# Shaping a nanobody against a nucleotidyltransferase family protein

The target was a nucleotidyltransferase family protein from Thermodesulfobacteriota. Its binding site spanned helices and loops, mixing charged side chains with nonpolar ones.

Target sequence: MSPSARSITISKKSPEPVPGTMEPCDVAGIILAAGRSRRMGSNKLLLDYRGKPILQHVINTVRCSSLAPLVLVLGAEGDRVRSLVDTNGIELVDNKEHERGYGISLQTGLDALRHPCRGAMFLLGDQPLVTPATLGRLLAAFDAEPDRWVAPSYLGRRGNPVITPSCWFDKIYALTGDSGPRAHLKDPAARLKLVEVDDEGVVFDIDRPEDYERLCRM

Starting nanobody (VHH): QVQLVESGGGLVQAGGSLRLSCAASGFTFRYYNMGWYRQAPGKQRELVAAISSGGITDYADFVKGRFTISRGNAKNTVYLQMNSLSVEDTAVYYCATTLHGRLRLSPVSYWGQGTQVTVSS

Structure prediction before any mutation:
């Protein structure tokens, strides 16, 4: 809630801070839903799973967490998503340059943050099986060491969502739009903290029709 | 109560050096990007240098390698080392906190009161 837009013409008196905005209190939740569903023949995020769109399951899980603020990054079909998904309490932003890649969606999500955050959790809109307990485990690991990146592991496989500490946000802005946070996870300076979870959802995303068929048997 | 208190300004001869300090309190310093701005008489306030919470720096073109921004680890302090000063550097220098994100275009969240730097020929 920082309304300062006065970086060019500024009086000697400081602008009044928005109450509570100078003290980071939480980890932001940024749901990435700007990708295309080319291999699915339709928008995979709007496919039905247990009576709700796939994306709605991700939103519901994030709402059960302590993540704040919440941001949903939309792409070309943003209007349709808005009409079919309950996004109450979530700030929606459009990545108008979504075709330029994954990194631009991350930057779009960070640009929506109005207040300082300790970090940002980036969640994929096509991982409906990730549980609130997993988010809690990741957040607890991050709270213990808030300068480290945090990611889940399932049976030795690194998954999503990923927590980026705020001291690394500048490096998200340096991405050229062709890579995601994975480029930084290999940097030893990231000091990646892997959290082993009993949650296949962290490595299960919907990319092909076979993935959707498997989801529906679950 | 956020406070940013600048010090280290003063009168200096052209070619000389000054080191500005900005002591920050009232917030958790390590989560914020910090910057130095300046305002000369009759001009708009302009960015001089910025430093991210992660230590990446950015400088206005007019700095030309003469200034260095840094941040002190445990002291909640940001610094501006200013070398090879010229009369054109005369201005009030302001410490600022900026929201995380883009260094150059981030809105300023809070300003210090400023410290005068005067460079005589």
């Amino acid at each position: 809630m920082s309304p300062s837009a006065r970086s060019i013409t500024i009086s000697k008196k400081s602008p009044e801070p928005v109450p509570g905005t100078m003290e980071p209190c939480d980890v932001a939740g940024i749901i990435l839903a700007a990708g295309r569903s080319r291999r699915m023949g339709s928008n995979k995020l709007l496919l039905d799973y247990r009576g709700k769109p796939i994306l709605q399951h991700v939103i519901n899980t994030v709402r059960c967490s302590s993540l704040a603020p919440l941001v949903l990054v939309l792409g070309a079909e943003g209007d349709r998503v808005r009409s079919l998904v309950d996004t109450n309490g979530i700030e929606l932003v459009d990545n108008k340059e979504h075709e330029r890649g994954y990194g631009i969606s991350l930057q779009t999500g960070l640009d929506a943050l109005r207040h300082p955050c300790r970090g940002a959790m980036f969640l994929l809109g096509d991982q409906p099986l990730v549980t609130p307990a997993t988010l809690g485990r990741l957040l607890a690991a991050f709270d213990a060491e808030p300068d480290r990146w945090v990611a889940p592991s399932y049976l030795g496989r690194r998954g999503n969502p990923v927590i980026t500490p705020s001291c690394w946000f500048d490096k998200i802005y340096a991405l050229t739009g062709d890579s995601g946070p994975r480029a930084h996870l290999k940097d030893p300076a990231a000091r990646l903290k892997l959290v082993e979870v009993d949650d296949e959802g962290v490595v299960f995303d919907i990319d092909r029709p076979e993935d959707y068929e498997r989801l529906c048997r679950m | 109560q956020v406070q940013l208190v600048e010090s280290g300004g003063g009168l200096v001869q052209a070619g000389g050096s000054l080191r500005l300090s900005c002591a920050a309190s009232g917030f958790t310093f390590r989560y914020y990007n910090m910057g130095w701005y300046r305002q000369a008489p009759g001009k708009q306030r302009e960015l001089v240098a910025a430093i991210s919470s992660g230590g990446i720096t950015d400088y206005a073109d007019f700095v030309k390698g003469r200034f260095t921004i840094s941040r002190g680890n445990a002291k909640n302090t940001v610094y501006l080392q200013m070398n090879s000063l010229s009369v054109e550097d005369t201005a009030v220098y302001y410490c600022a906190t900026t929201l995380h994100g883009r260094l150059r275009l981030s809105p300023v969240s809070y300003w210090g009161q400023g410290t005068q730097v005067t460079v005589s020929s």

All structures here were computed, and every effect on binding is a prediction rather than a measurement. Numbering runs sequentially along each chain, without an antibody scheme. Each design changed the reference, meaning the best nanobody so far.

## CDR3 and its neighboring loops

The first design made Arg102Lys in CDR3. The starting nanobody had no reliable placement on the target, so the arginine's partners were unknown. The modelled interaction got weaker. The variant could not be placed either, leaving no contacts to explain why.

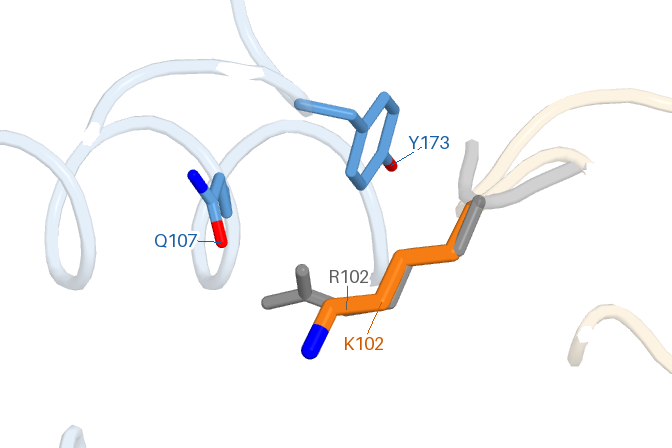
Arg102Lys overlaid near target Gln107 and Tyr173, with the old side chain gray, the new one orange and target residues blue. Dashes in these pictures mark polar contacts in a single prediction; only those that persist from model to model count as bonds in the text.

Tyr31Asp and Tyr32Lys in CDR1 came with Ser109Leu in CDR3, again with no known contacts to start from. This also weakened the predicted interaction. Placement stayed uncertain, and no single change could be blamed.

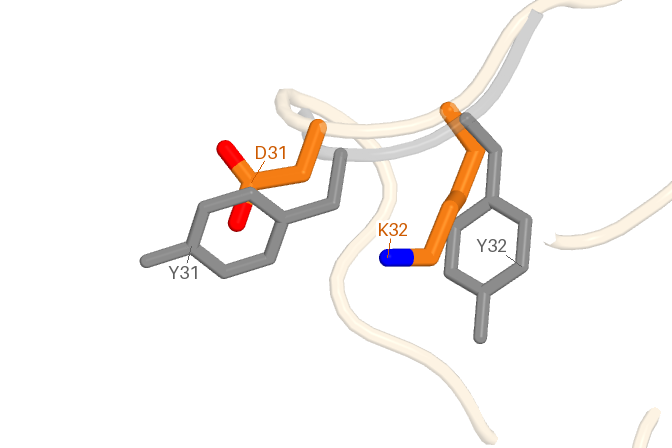
Tyr32Lys and Tyr31Asp overlaid, with no target residue close enough to draw.

Ser109Gly altered that same serine alone. The modelled interaction grew stronger, and this design became the reference. The nanobody now settled into a defined position, although Gly109 made no consistent target contact. Glycine's small size or flexibility may have helped CDR3 fit.

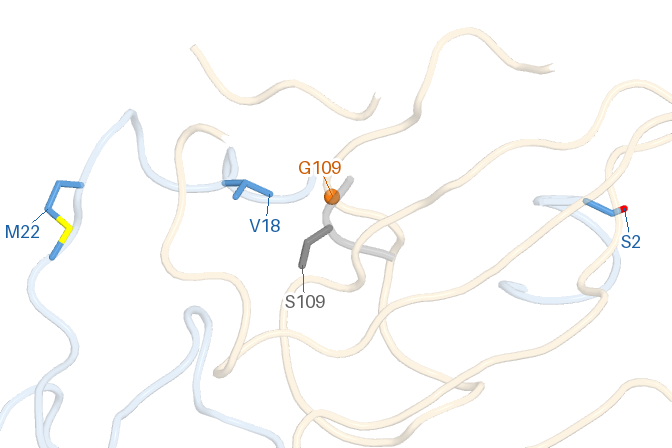
Ser109Gly with target Ser2, Val18 and Met22.

The next design combined Tyr31Leu, Ile56Leu and Pro107Ala. Tyr31 had rested against target Arg118 and Ile56 against target Asp170, while Pro107 grazed target Pro15. Predicted binding became much weaker, and the defined placement was lost. Removing an aromatic face from beside an arginine may have contributed, but that change was not isolated.

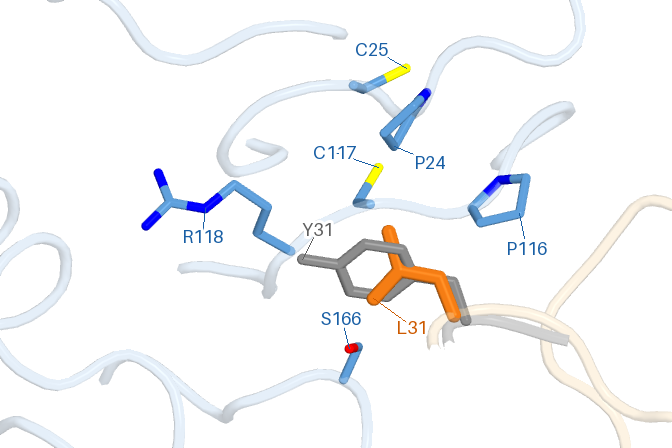
Tyr31Leu near target Pro24, Pro116 and Arg118.

## CDR2 and target Asp170

Ile56Ser replaced the nonpolar CDR2 side chain lying against target Asp170. A stronger modelled interaction made this the reference. Ser56 stayed against the aspartate and hydrogen-bonded to it through both backbone and side chain. The nanobody also shifted, letting its Thr28 bond to target Glu23. A small hydroxyl group probably suited the carboxylate better than a hydrocarbon did.

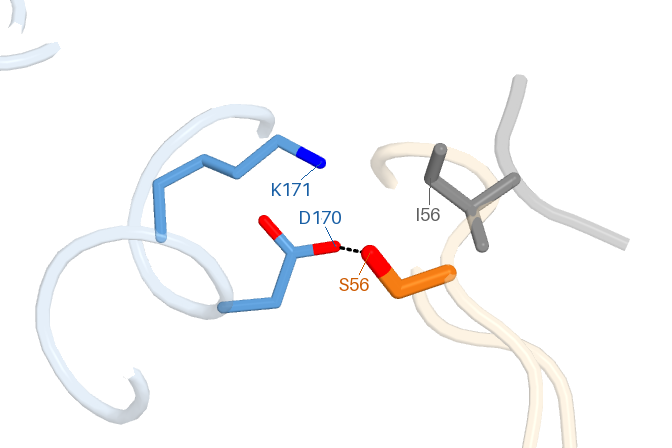
Ile56Ser beside target Asp170 and Lys171.

Ser52Asp changed another CDR2 serine that touched and hydrogen-bonded to target Asp170. The predicted interaction weakened sharply, with no dependable placement left. The likely cause was trading a hydrogen-bond donor for a negative charge beside another negative charge.

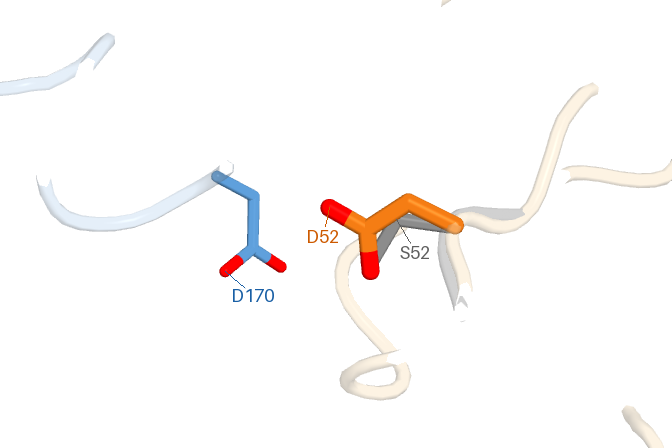
Ser52Asp laid onto the earlier pose beside target Asp170.

Ser53Asn in CDR2 came with Thr98Leu and Tyr110Phe in CDR3. Ser53 had brushed target Ser166 and Cys167, Thr98 had no regular partner, and Tyr110 lay against target Met22. The modelled interaction became much stronger, and all three changes entered the reference.

In the shifted complex, Asn53 hydrogen-bonded to target Ser166, Phe110 kept the methionine contact, and Leu98 still lacked a partner. The nanobody's Ser52 lost its packing against target Asp170 but kept its hydrogen bond. Asparagine's longer reach may have helped, though the credit belongs to the set.

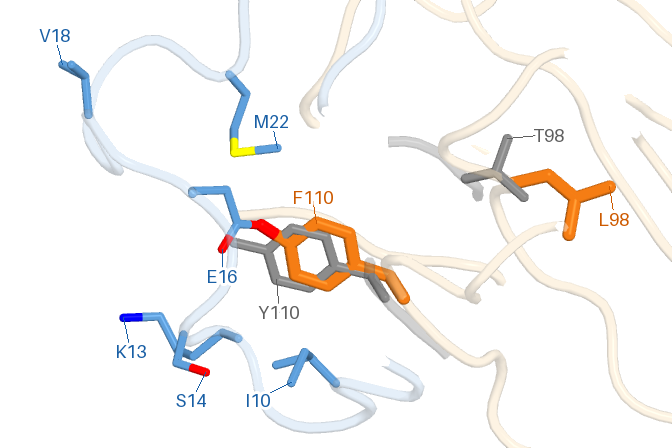
Tyr110Phe and Thr98Leu with target residues including Glu16, Val18 and Met22.

## Along CDR3 and across the interface

Leu99Ser changed a CDR3 leucine that lightly touched the target loop from Leu113 to Pro116. The result was a weaker modelled interaction. Ser99 made no lasting contact, and the nanobody moved: its His100 settled against target Leu113 and His115, while its Arg102 lost packing against target Asp111. Leucine's bulk may have supported the shape of CDR3.

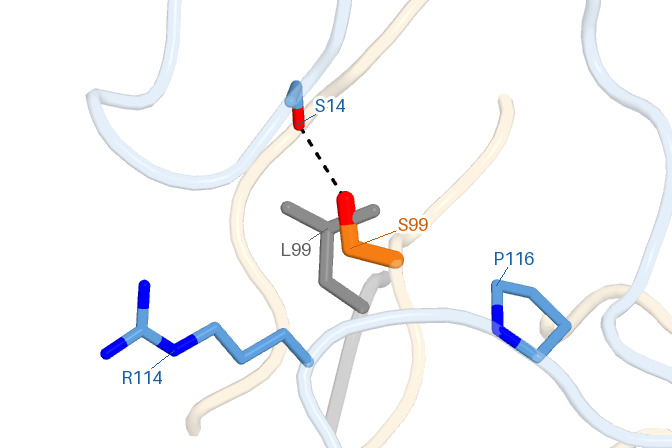
Leu99Ser with target Ser14, Arg114 and Pro116.

Gly54Trp, Ser56Gln and Gly109Leu followed. Gly54 had skimmed target Cys167 and Asp170, Ser56 bonded to that aspartate, and Gly109 now grazed target Pro15. Predicted binding was far weaker.

Trp54 bonded to the backbone of target Cys167 and pressed against target Trp168 and Lys171, while Leu109 met target Met22 and Pro116. The shifted nanobody gained hydrogen bonds through Thr28, Tyr31 and Asn33. However, Gln56 had no steady partner, Ser52 lost its bond to target Asp170, and Tyr31 left target Pro24 and Arg118. The added bulk may have displaced contacts worth more than those it created.

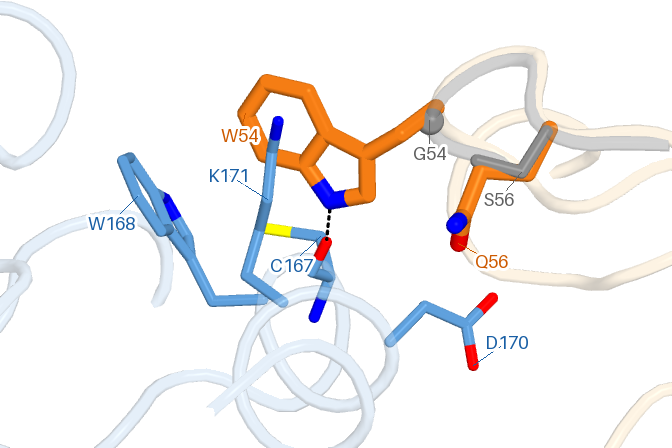
Gly54Trp and Ser56Gln overlaid near target Cys167, Trp168, Asp170 and Lys171.

Another design joined Thr28Asn in CDR1 with Pro107Ile and Val108Tyr in CDR3. Only Thr28 had a steady contact, its hydrogen bond to target Glu23. The modelled interaction weakened. Asn28 merely brushed target Met22 through Pro24, Ile107 met target Ile10, and Tyr108 found no partner. A shift also brought Leu105 against target Ile8 and Ser52 against target Asp170. The new packing perhaps failed to repay the lost bond.

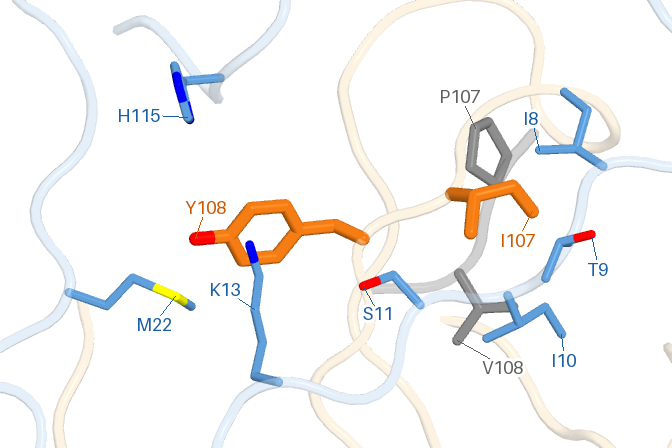
Val108Tyr and Pro107Ile with target residues including Ile8, Ile10 and Met22.

## Aromatic and charged residues in the loops

Tyr32Leu replaced a CDR1 tyrosine that bonded to the backbone of target Met22 and lay against target Pro116. Predicted binding got weaker. Leu32 kept the proline contact but had no hydroxyl for the bond, a plausible reason for the decline. The nanobody also moved, costing its Arg102 the packing against target Asp111.

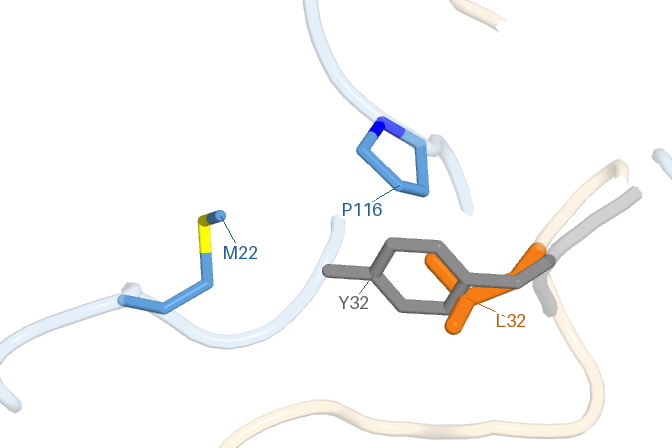
Tyr32Leu beside target Met22 and Pro116.

Asn53Thr, Ser56Ile and His100Tyr changed residues hydrogen-bonded, respectively, to the target's Ser166, Asp170 and Asp111 backbone. The modelled interaction came out weaker. In the shifted complex, Thr53 only grazed target Ser166 and Cys167, Ile56 rested on target Asp170, and Tyr100 lay against target Arg114. Losing those hydrogen bonds probably mattered, though their shares could not be separated.

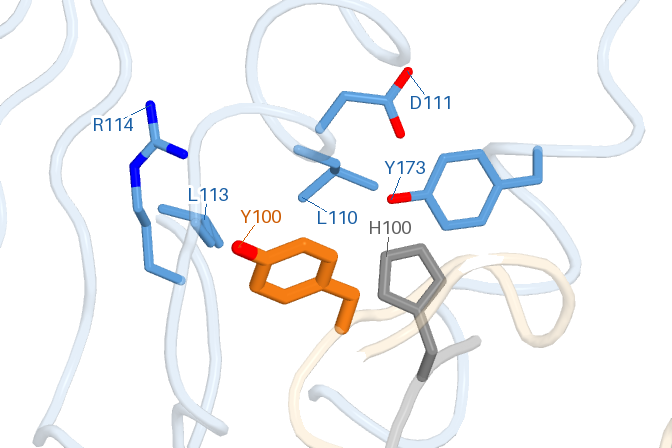
His100Tyr near target Asp111, Arg114 and Tyr173.

Next came Tyr31Val, Gly101Met and Arg102Trp. Tyr31 had contacted target Pro24 and Arg118, and Gly101 brushed target Tyr173. Arg102 lay against that tyrosine, hydrogen-bonded to target Gln107 and formed a salt bridge with target Asp111. The predicted interaction became much weaker, and placement turned unreliable. Losing the salt bridge and the CDR1 ring could both have contributed.

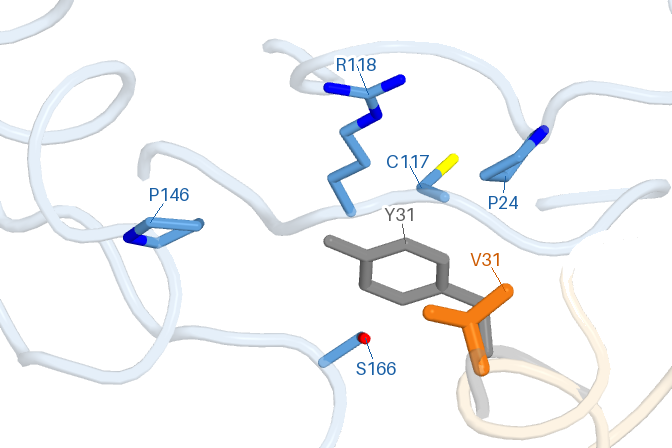
Tyr31Val laid onto the earlier pose near target Pro24, Arg118 and Pro146.

Phe27Trp, Arg30Tyr and Tyr31Asp all fell in CDR1. Phe27 had touched target Met22, Arg30 formed a salt bridge with target Asp147, and Tyr31 sat against target Pro24 and Arg118. Modelled binding weakened greatly, leaving no trustworthy placement. The lost charge pair and ring packing were plausible causes, but neither was tested alone.

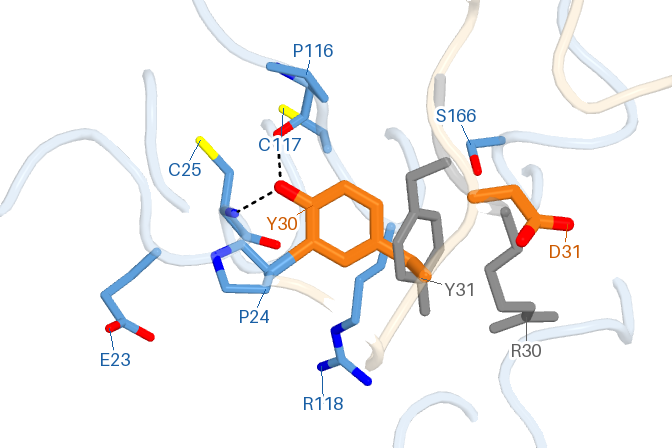
Tyr31Asp and Arg30Tyr near target Glu23, Pro24 and Arg118.

## The flanks of CDR3

Leu99Met revisited the leucine that skimmed target Leu113 through Pro116. The modelled interaction was essentially unchanged, and the reference kept leucine. Met99 settled against target His115 and Pro116 as the nanobody shifted. Together with the serine result, this suggested that nonpolar bulk mattered more here than exact shape.

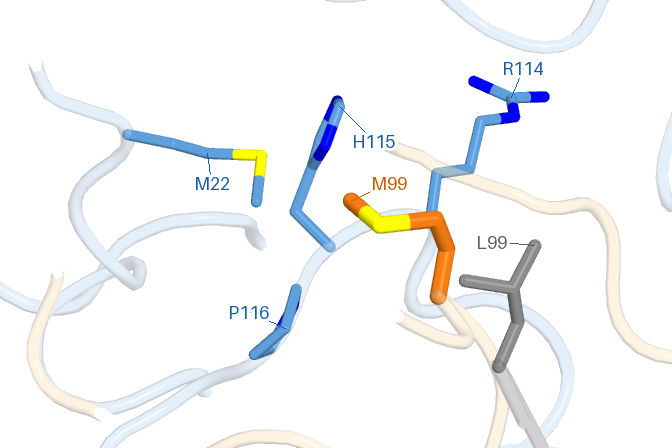
Leu99Met with target Met22, Arg114, His115 and Pro116.

Gly109Asp added a charged side chain where glycine had lightly touched target Pro15. The predicted interaction weakened. The nanobody shifted, and Asp109 only grazed target Thr21. These contacts explained little, although the result fitted a preference for glycine's size or flexibility.

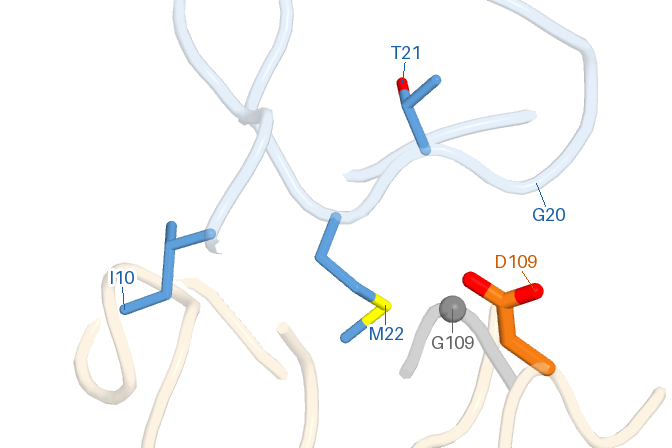
Gly109Asp with target Ile10, Gly20, Thr21 and Met22.

## What the target wants

The best design carried Ser53Asn, Ile56Ser, Thr98Leu, Ser109Gly and Tyr110Phe. Its interface was confidently modelled, and its predicted interaction was much stronger than the starting nanobody's.

Final sequence: QVQLVESGGGLVQAGGSLRLSCAASGFTFRYYNMGWYRQAPGKQRELVAAISNGGSTDYADFVKGRFTISRGNAKNTVYLQMNSLSVEDTAVYYCATLLHGRLRLSPVGFWGQGTQVTVSS

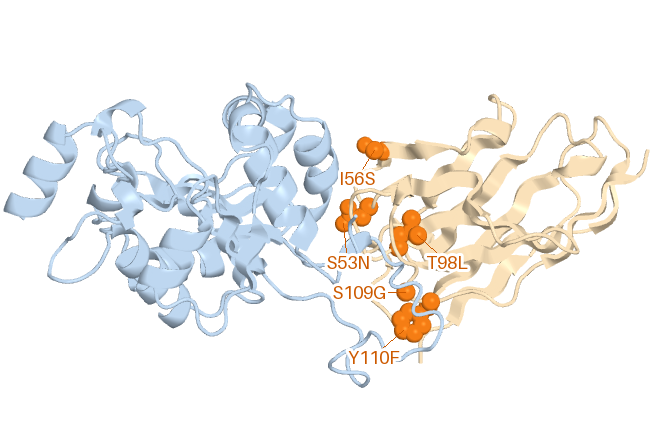
The final complex, with the target pale blue, the nanobody pale orange and side chains that differ from the start as orange spheres.

The predictions favored compact, neutral hydrogen-bond donors in CDR2: Ser52 and Ser56 for target Asp170, and Asn53 for target Ser166. Elsewhere they favored keeping Arg30 and Arg102 opposite target Asp147 and Asp111, with Thr28 and His100 supplying further hydrogen bonds.

Aromatic rings covered the target's methionine and prolines. The nanobody's Phe27 and Phe110 joined its framework Val2 around target Met22, while Tyr31 met target Pro24 and Arg118, and Tyr32 bridged target Pro116 and the Met22 backbone. Within CDR3, the models preferred glycine at 109 and leucine or methionine at 99.

The predictions argued against an acid beside target Asp170, bulky replacements in CDR2, and removing the contacting tyrosines or arginines. That evidence was clearest at nanobody positions 32, 52, 56, 99 and 109, where changes were made singly, while most other preferences rested on grouped changes.